The surface this nanobody covers on bacterial DNA topoisomerase IV is a patch of beta strands and neighbouring loops. The strands display aromatic and aliphatic side chains among polar ones, while the loops add some acidic groups.

Target: MKKNKPYFNRLKIKILPLIIYFCSMKIKYFYLLITAVCFSSCYNPERKCADFKTGEFTFDYEINGEEKTGRFTRDKEFSVEYYENKIDSSSVRWINDCEFVLKSLNDQSSIHFKILETTKESYTFEYSNAVRDPKKELIVKRGTATRVK

Starting nanobody: QVQLQESGGGLVQAGGSLRLSCAASGRISKIKLMGWYRQAPGKEREFVATILSSGSTLYADSVKGRFTISRDNAKNTVYLQMNSLKPEDTAVYYCAAIVAELDEDSGRRQLRLYWGQGTQVTVSS

Predicted starting complex, target first:
């Protein structure tokens, strides 16, 4: 029986990505001064992805309308997640400074992660199945991880 | 390649305390984390507590504030101090370790989960 699937923000993350994607559309009808202000709102500063290769983090998710918080820690080679009274452990392979793959210990599934933005204490990310069927629509989900230590 | 030996279970009255130990032997330098699970009769095995190689700890909600996990690196042993025990804490307690081992086929390290034999904890009312 497969117990410990590593899924971030599964069914409940759709609202957040839509808000992010609409930032630039609201500003296209304004001229140079408004555009400069909105660029600051949509500005994606240089990602400091290496600062997040290791550490301890929280992430928020929703089940049945109730917000919950999971926790994970990652070192150079492994990630351990705790959520819903379950531990899920994965190996970590960094593709480059900002992209990595987690391979689950329990079911060998592989999830590709891409860090989109970083702050001092957090990062946003996309994730999808690492093995892609080109005949099927790519399903990409998003989340935010916040450093605890 | 890692062996885990639990000890410290037994019978205790509600409100009492017990300390479980789990000694690791074998290729212990590759252990990434150790922890405790429990299984009550008729229920699935559930997570109790873990201590990471960094020293950080995680607890199931049902035991936070009552149980404390700790590690003695010189003895390669983790402990579970269980205080304010309740009858619903009655279960077989299992030590678990996650170990990074070399996979000879790929030449890469992979995670493997090891379990101890379990130790019975019974909390009487």
């Amino acid at each position: 029986m497969k117990k410990n699937k590593p899924y971030f923000n599964r069914l409940k993350i759709k609202i957040l990505p839509l808000i992010i994607y609409f930032c630039s559309m609201k500003i296209k009808y304004f001229y140079l001064l408004i555009t400069a202000v909105c660029f600051s709102s949509c500005y994606n500063p240089e990602r400091k992805c290496a600062d997040f290769k290791t550490g301890e983090f929280t992430f928020d998710y929703e089940i049945n309308g109730e917000e919950k918080t999971g926790r994970f820690t990652r070192d150079k080679e492994f990630s351990v997640e705790y959520y819903e009274n379950k531990i899920d452990s994965s190996s970590v392979r960094w593709i480059n400074d900002c992209e990595f793959v987690l391979k689950s210990l329990n079911d060998q599934s592989s999830i590709h992660f891409k860090i989109l933005e970083t702050t001092k204490e957090s990062y946003t990310f996309e994730y999808s199945n690492a093995v892609r069927d080109p005949k099927k629509e790519l399903i990409v989900k998003r989340g935010t991880a916040t450093r605890v230590k | 390649q890692v062996q885990l030996q639990e000890s410290g279970g037994g019978l205790v009255q509600a409100g009492g305390s017990l300390r479980l130990s789990c000694a690791a032997s074998g290729r212990i330098s590759k252990i990434k984390l150790m922890g405790w699970y429990r299984q009550a009769p008729g229920k699935e095995r559930e997570f109790v507590a873990t201590i990471l190689s960094s020293g950080s700890t995680l607890y199931a909600d049902s035991v936070k504030g009552r149980f404390t996990i700790s590690r003695d690196n010189a003895k390669n042993t983790v402990y579970l101090q269980m205080n304010s025990l309740k009858p619903e804490d009655t279960a077989v307690y299992y030590c678990a370790a996650i170990v990074a081992e070399l996979d000879e086929d790929s030449g890469r390290r992979q995670l493997r989960l090891y379990w101890g034999q379990g130790t019975q904890v019974t909390v009487s009312s």

All structures and binding outcomes here come from computation, not measurement. Residues are numbered sequentially along each chain, without an antibody scheme.

The starting design meets the target with all three binding loops, or CDRs, and part of its framework. Each variant mutates the best binder so far, called the reference.

Problem: What does S56K+L111I, spanning CDR2 and CDR3, do to the starting design?

Solution: Predicted affinity falls sharply. In the reference, S56 hydrogen-bonds to target E56 and K149, while L111 rests against target F78, S89 and L105. The variant cannot be placed reliably, and neither mutation can be singled out.

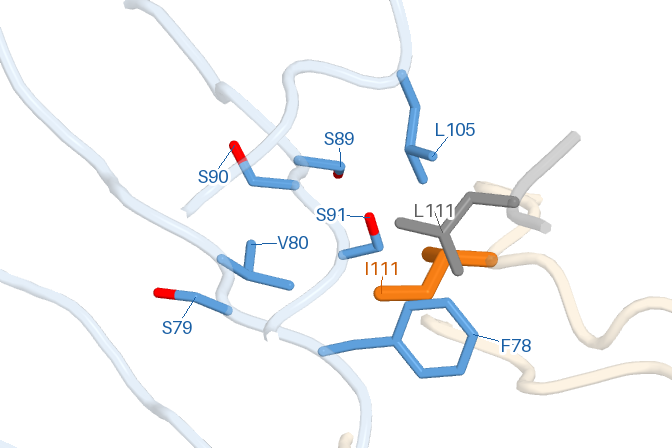
L111I near target F78, S89 and L105, with the old side chain gray, the new one orange and target residues blue. Only one of the repeated predictions is pictured each time, with dashes for its possible hydrogen bonds; the description keeps to bonds found in a majority of the models.

Problem: How do the two lysines of L58K+R109K fare?

Solution: This variant is predicted to bind far more weakly. L58 in CDR2 originally lies against target R71 and Y82, and R109 in CDR3 forms a salt bridge with target E77. No dependable pose emerges, though partly burying a charge at position 58 could be costly.

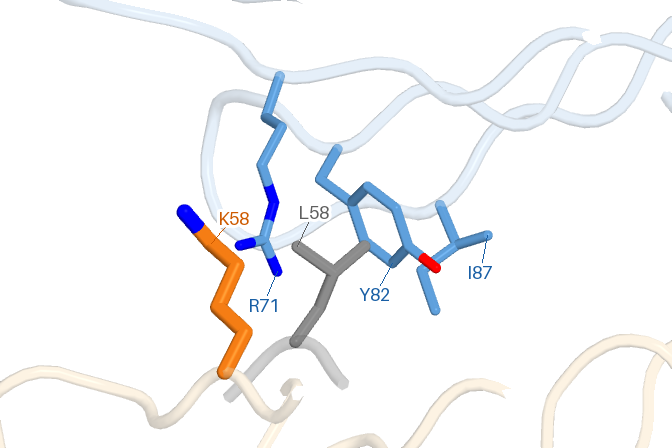
L58K beside target R71, Y82 and I87.

Problem: What about an acid and an amide, S56D+R109Q?

Solution: The pair is expected to reduce affinity. Aspartate might repel target E56, and neutral glutamine cannot keep the salt bridge to target E77. Both are conjectures, since the variant's placement is uncertain.

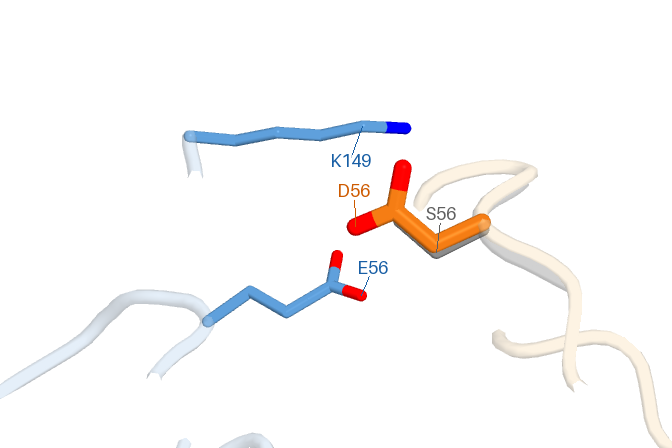
S56D, overlaid on the reference pose, with target E56 and K149.

Problem: What happens when K32L+R109P removes positive charges from CDR1 and CDR3?

Solution: It is predicted to impair binding. K32 had paired with target D75 and leaned on target F78. Both mutations preclude salt bridges, and proline also constrains the backbone, but without a trustworthy pose the cause stays open.

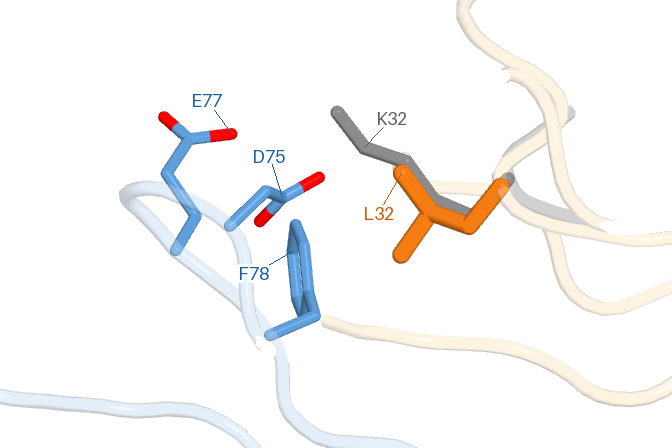
K32L, overlaid on the reference pose, with target D75, E77 and F78.

Problem: How does CDR2 take the aromatic ring of L58F?

Solution: The variant is predicted to bind more tightly and becomes the reference. Phenylalanine keeps leucine's contacts with target R71 and Y82 and extends to F72, T73, V80 and I87. Its broad, flat ring probably covers these strands better. Nearby, binder T50 gains contact with target I87, although binder A100 leaves target F78.

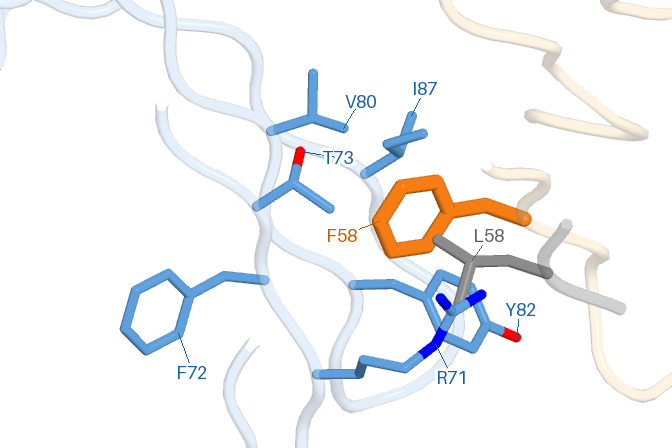
L58F among target R71, F72, T73, V80, Y82 and I87.

Problem: Staying in CDR2, what comes of T50K+F58P?

Solution: It is predicted to be very harmful, and no reliable pose is found. Proline removes the ring and may distort the backbone, while lysine brings charge to a position that touched hydrophobic target I87. Either could be responsible.

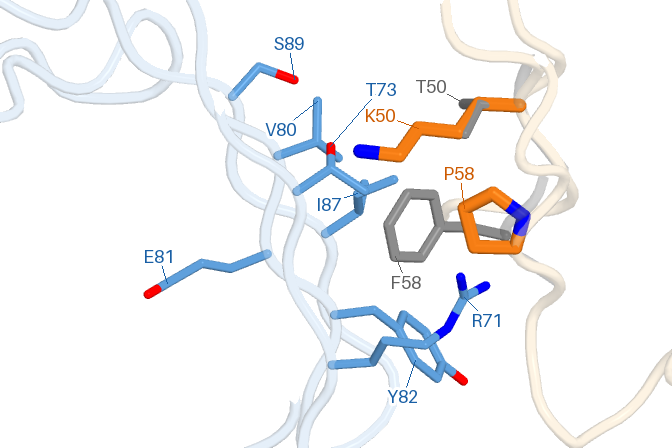
T50K+F58P, overlaid on the reference pose, with target R71, T73, V80, Y82 and I87.

Problem: What does K32Y+L113Q, in CDR1 and CDR3, do?

Solution: Predicted affinity rises, and both mutations carry forward. Y32 gives up lysine's salt bridges to target D75 and E77 and lies against F78 and V80, a nonpolar surface suited to a ring. Q113 grazes target L105, whereas leucine had no lasting contact. Tyrosine makes the more visible change, but the credit belongs to the pair.

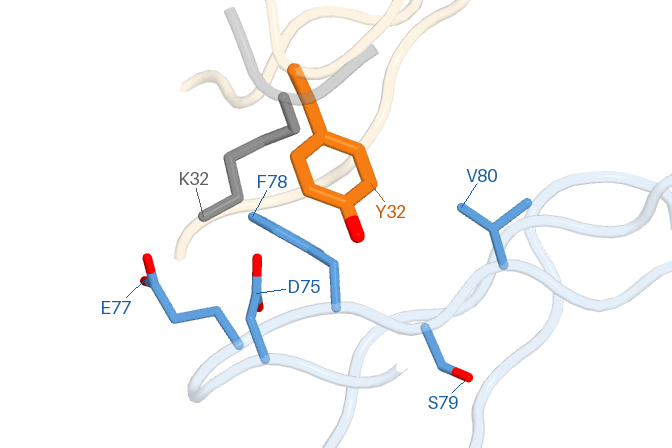
K32Y near target D75, E77, F78 and V80.

Problem: How does the compact, branched side chain of F58V compare?

Solution: It is expected to reduce affinity greatly. Of the ring's target partners, valine retains only Y82. The binder shifts, and its T57 loses a backbone hydrogen bond to target R71. Valine seems too short to span this surface.

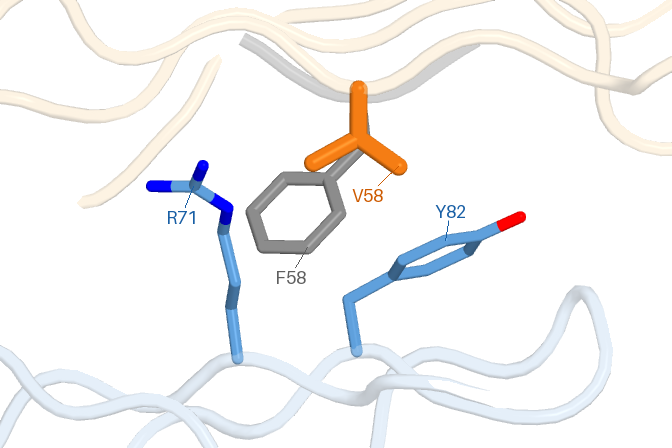
F58V with target R71 and Y82, the old binder overlaid on the new pose.

Problem: And methionine together with a shorter amide, F58M+Q113N?

Solution: Predicted affinity again drops steeply. In a shifted pose, M58 reaches only target R71 and Y82, and N113 brushes target S89 instead of L105. A flexible chain may substitute poorly for a flat ring, though this variant does not isolate that effect.

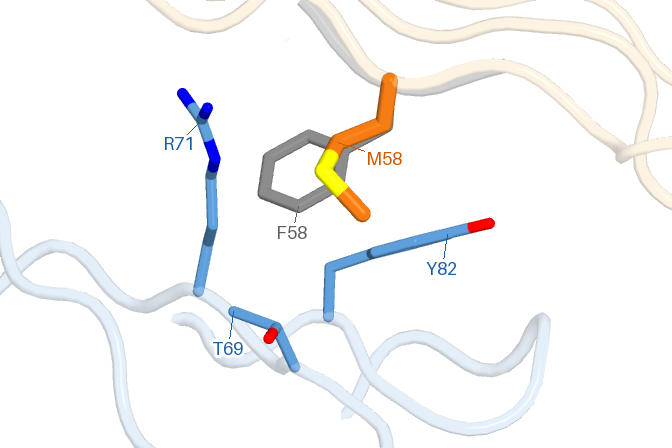
F58M with target T69, R71 and Y82, the old binder overlaid on the new pose.

Problem: What does L111I do by itself?

Solution: It is predicted to impair binding severely. Isoleucine still touches target F78, S89 and L105, losing S90, but the binder moves and its F47 and L52 lose target I87 and V80, respectively. Branching closer to the backbone may alter the fit, although the local contacts hardly explain so large a loss.

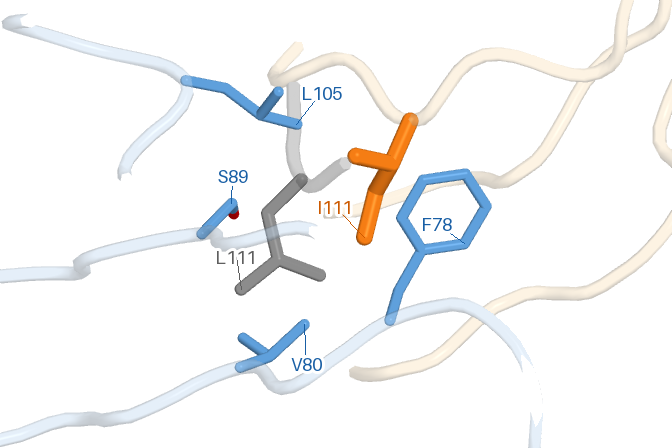
L111I with target F78, V80, S89 and L105, the old binder overlaid on the new pose.

Problem: How does L52I+R112N, in CDR2 and CDR3, turn out?

Solution: This variant is predicted to bind more weakly. Position 52 trades target V80 for the more polar T73, and position 112 loses its faint contact with target L105. Poorer hydrophobic packing is plausible, but the mutations' effects cannot be separated.

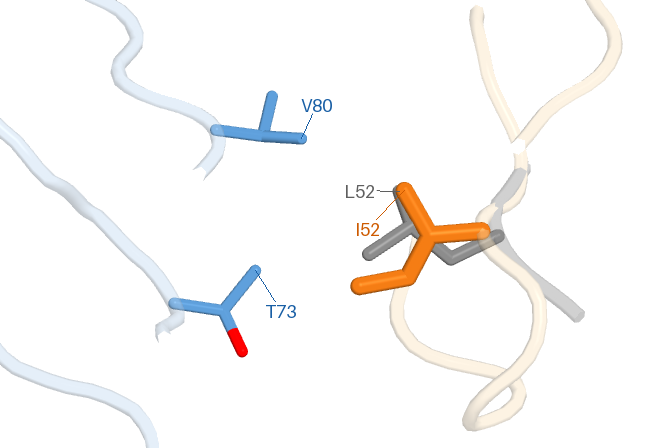
L52I with target T73 and V80.

Problem: What follows from S56Y+I98L in the same two loops?

Solution: The combination is predicted to be harmful. Y56 exchanges serine's hydrogen bond to target E56 for contact with R71, while position 98 moves from target L105 to V80. The pose shifts, and binder framework residues Y37 and F47 lose target I87, which may contribute.

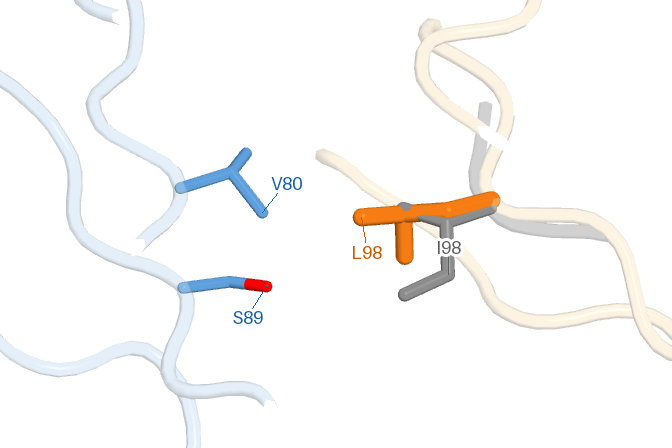
I98L with target V80 and S89, the old binder overlaid on the new pose.

Problem: What if R112F replaces a CDR3 charge with a ring?

Solution: Predicted affinity falls a long way. Arginine only skims target L105, and phenylalanine finds no stable partner, yet the binder repositions. Direct contacts do not explain this, so an effect on loop shape is possible.

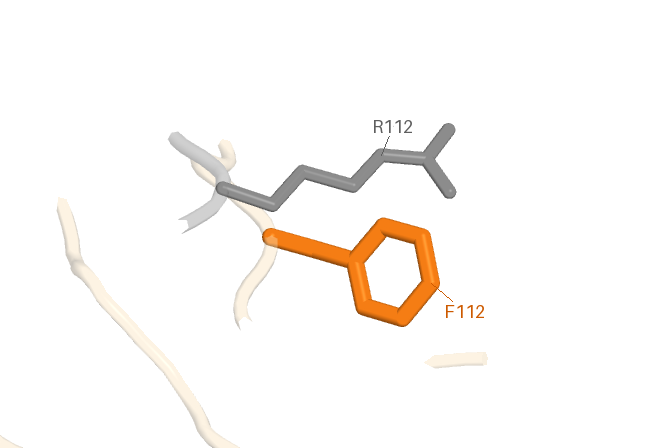
R112F, the old binder overlaid on the new pose, with no target residue close enough to draw.

Problem: How does a small polar side chain in CDR1, L33S, perform?

Solution: It is expected to enhance affinity, and it joins the reference. Leucine made only glancing contact with target V80 and S89, whereas serine sits against target Y82 and hydrogen-bonds to it. In the shifted pose, binder Y32 hydrogen-bonds to target D75 and binder Y37 meets target N85, while binder F47 leaves target Y82 and I87. The D75 bond also appears in variants with lower predicted affinity, so serine's own bond is the likelier explanation.

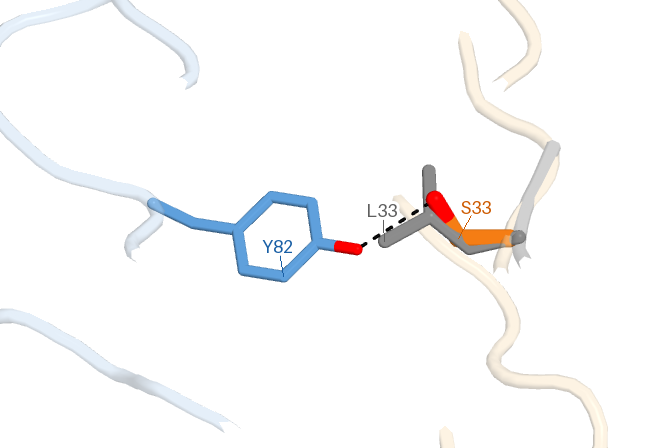
L33S with target Y82, the old binder overlaid on the new pose.

Problem: What does the negative charge of Q110E do in CDR3?

Solution: Predicted affinity is about the same, and the reference stays. Glutamine lightly touches target F78 and L105, and glutamate only F78, suggesting a peripheral position.

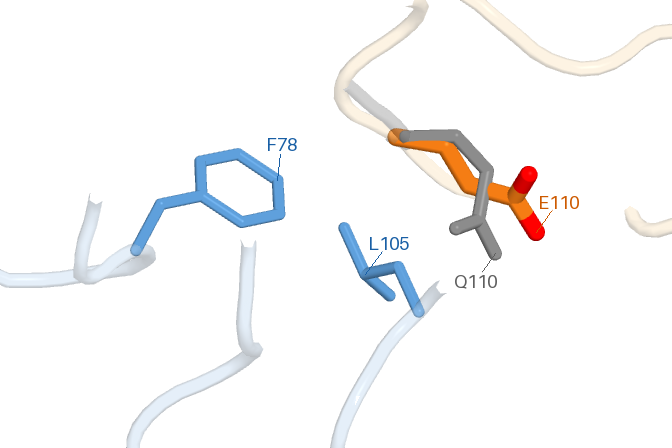
Q110E near target F78 and L105.

Problem: What is the effect of R109N next door?

Solution: It is predicted to be harmless but brings no clear gain, so it is not kept. Asparagine loses the salt bridge to target E77 while staying against F78. That bridge apparently adds little here, perhaps because water competes for the charges.

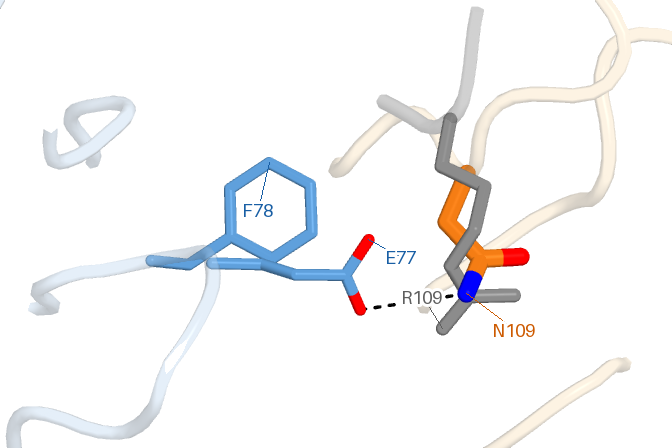
R109N beside target E77 and F78.

The best design overall carries K32Y+L33S+L58F+L113Q and is predicted to bind far more tightly than the start, with a confidently modelled interface.

Final nanobody: QVQLQESGGGLVQAGGSLRLSCAASGRISKIYSMGWYRQAPGKEREFVATILSSGSTFYADSVKGRFTISRDNAKNTVYLQMNSLKPEDTAVYYCAAIVAELDEDSGRRQLRQYWGQGTQVTVSS

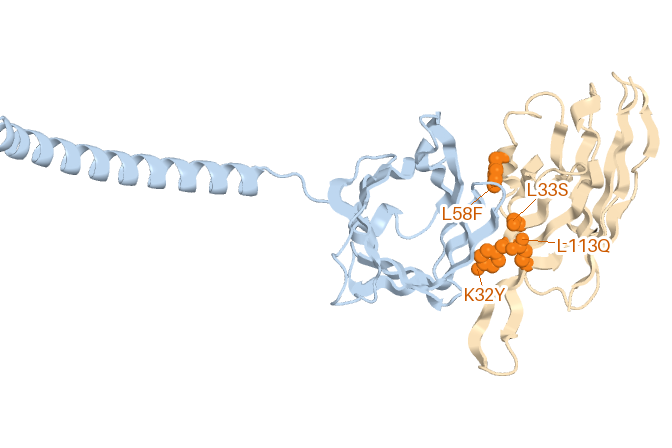
The final complex, with the target pale blue, the binder pale orange and the mutated side chains as orange spheres.

For this target, the predictions favor well-shaped hydrophobic side chains on the strands, supported by hydrogen bonds. Binder position 58 does best with phenylalanine against target R71 and Y82, and position 111 prefers leucine to isoleucine against target F78, S89 and L105. At binder position 33, a small serine that can bond to target Y82 beats leucine.

Binder Y32, on target D75 and F78, and binder Q113, on target I87, are favored as a pair. Keeping binder L52, S56 and I98 looks prudent, though each is changed only alongside another mutation. Binder positions 109 and 110 tolerate asparagine and glutamate, respectively.

The predictions argue against valine at binder position 58 and, less directly, lysine, proline or methionine there. They also disfavor phenylalanine at binder position 112, where a residue that scarcely meets the target still appears to influence how the nanobody sits.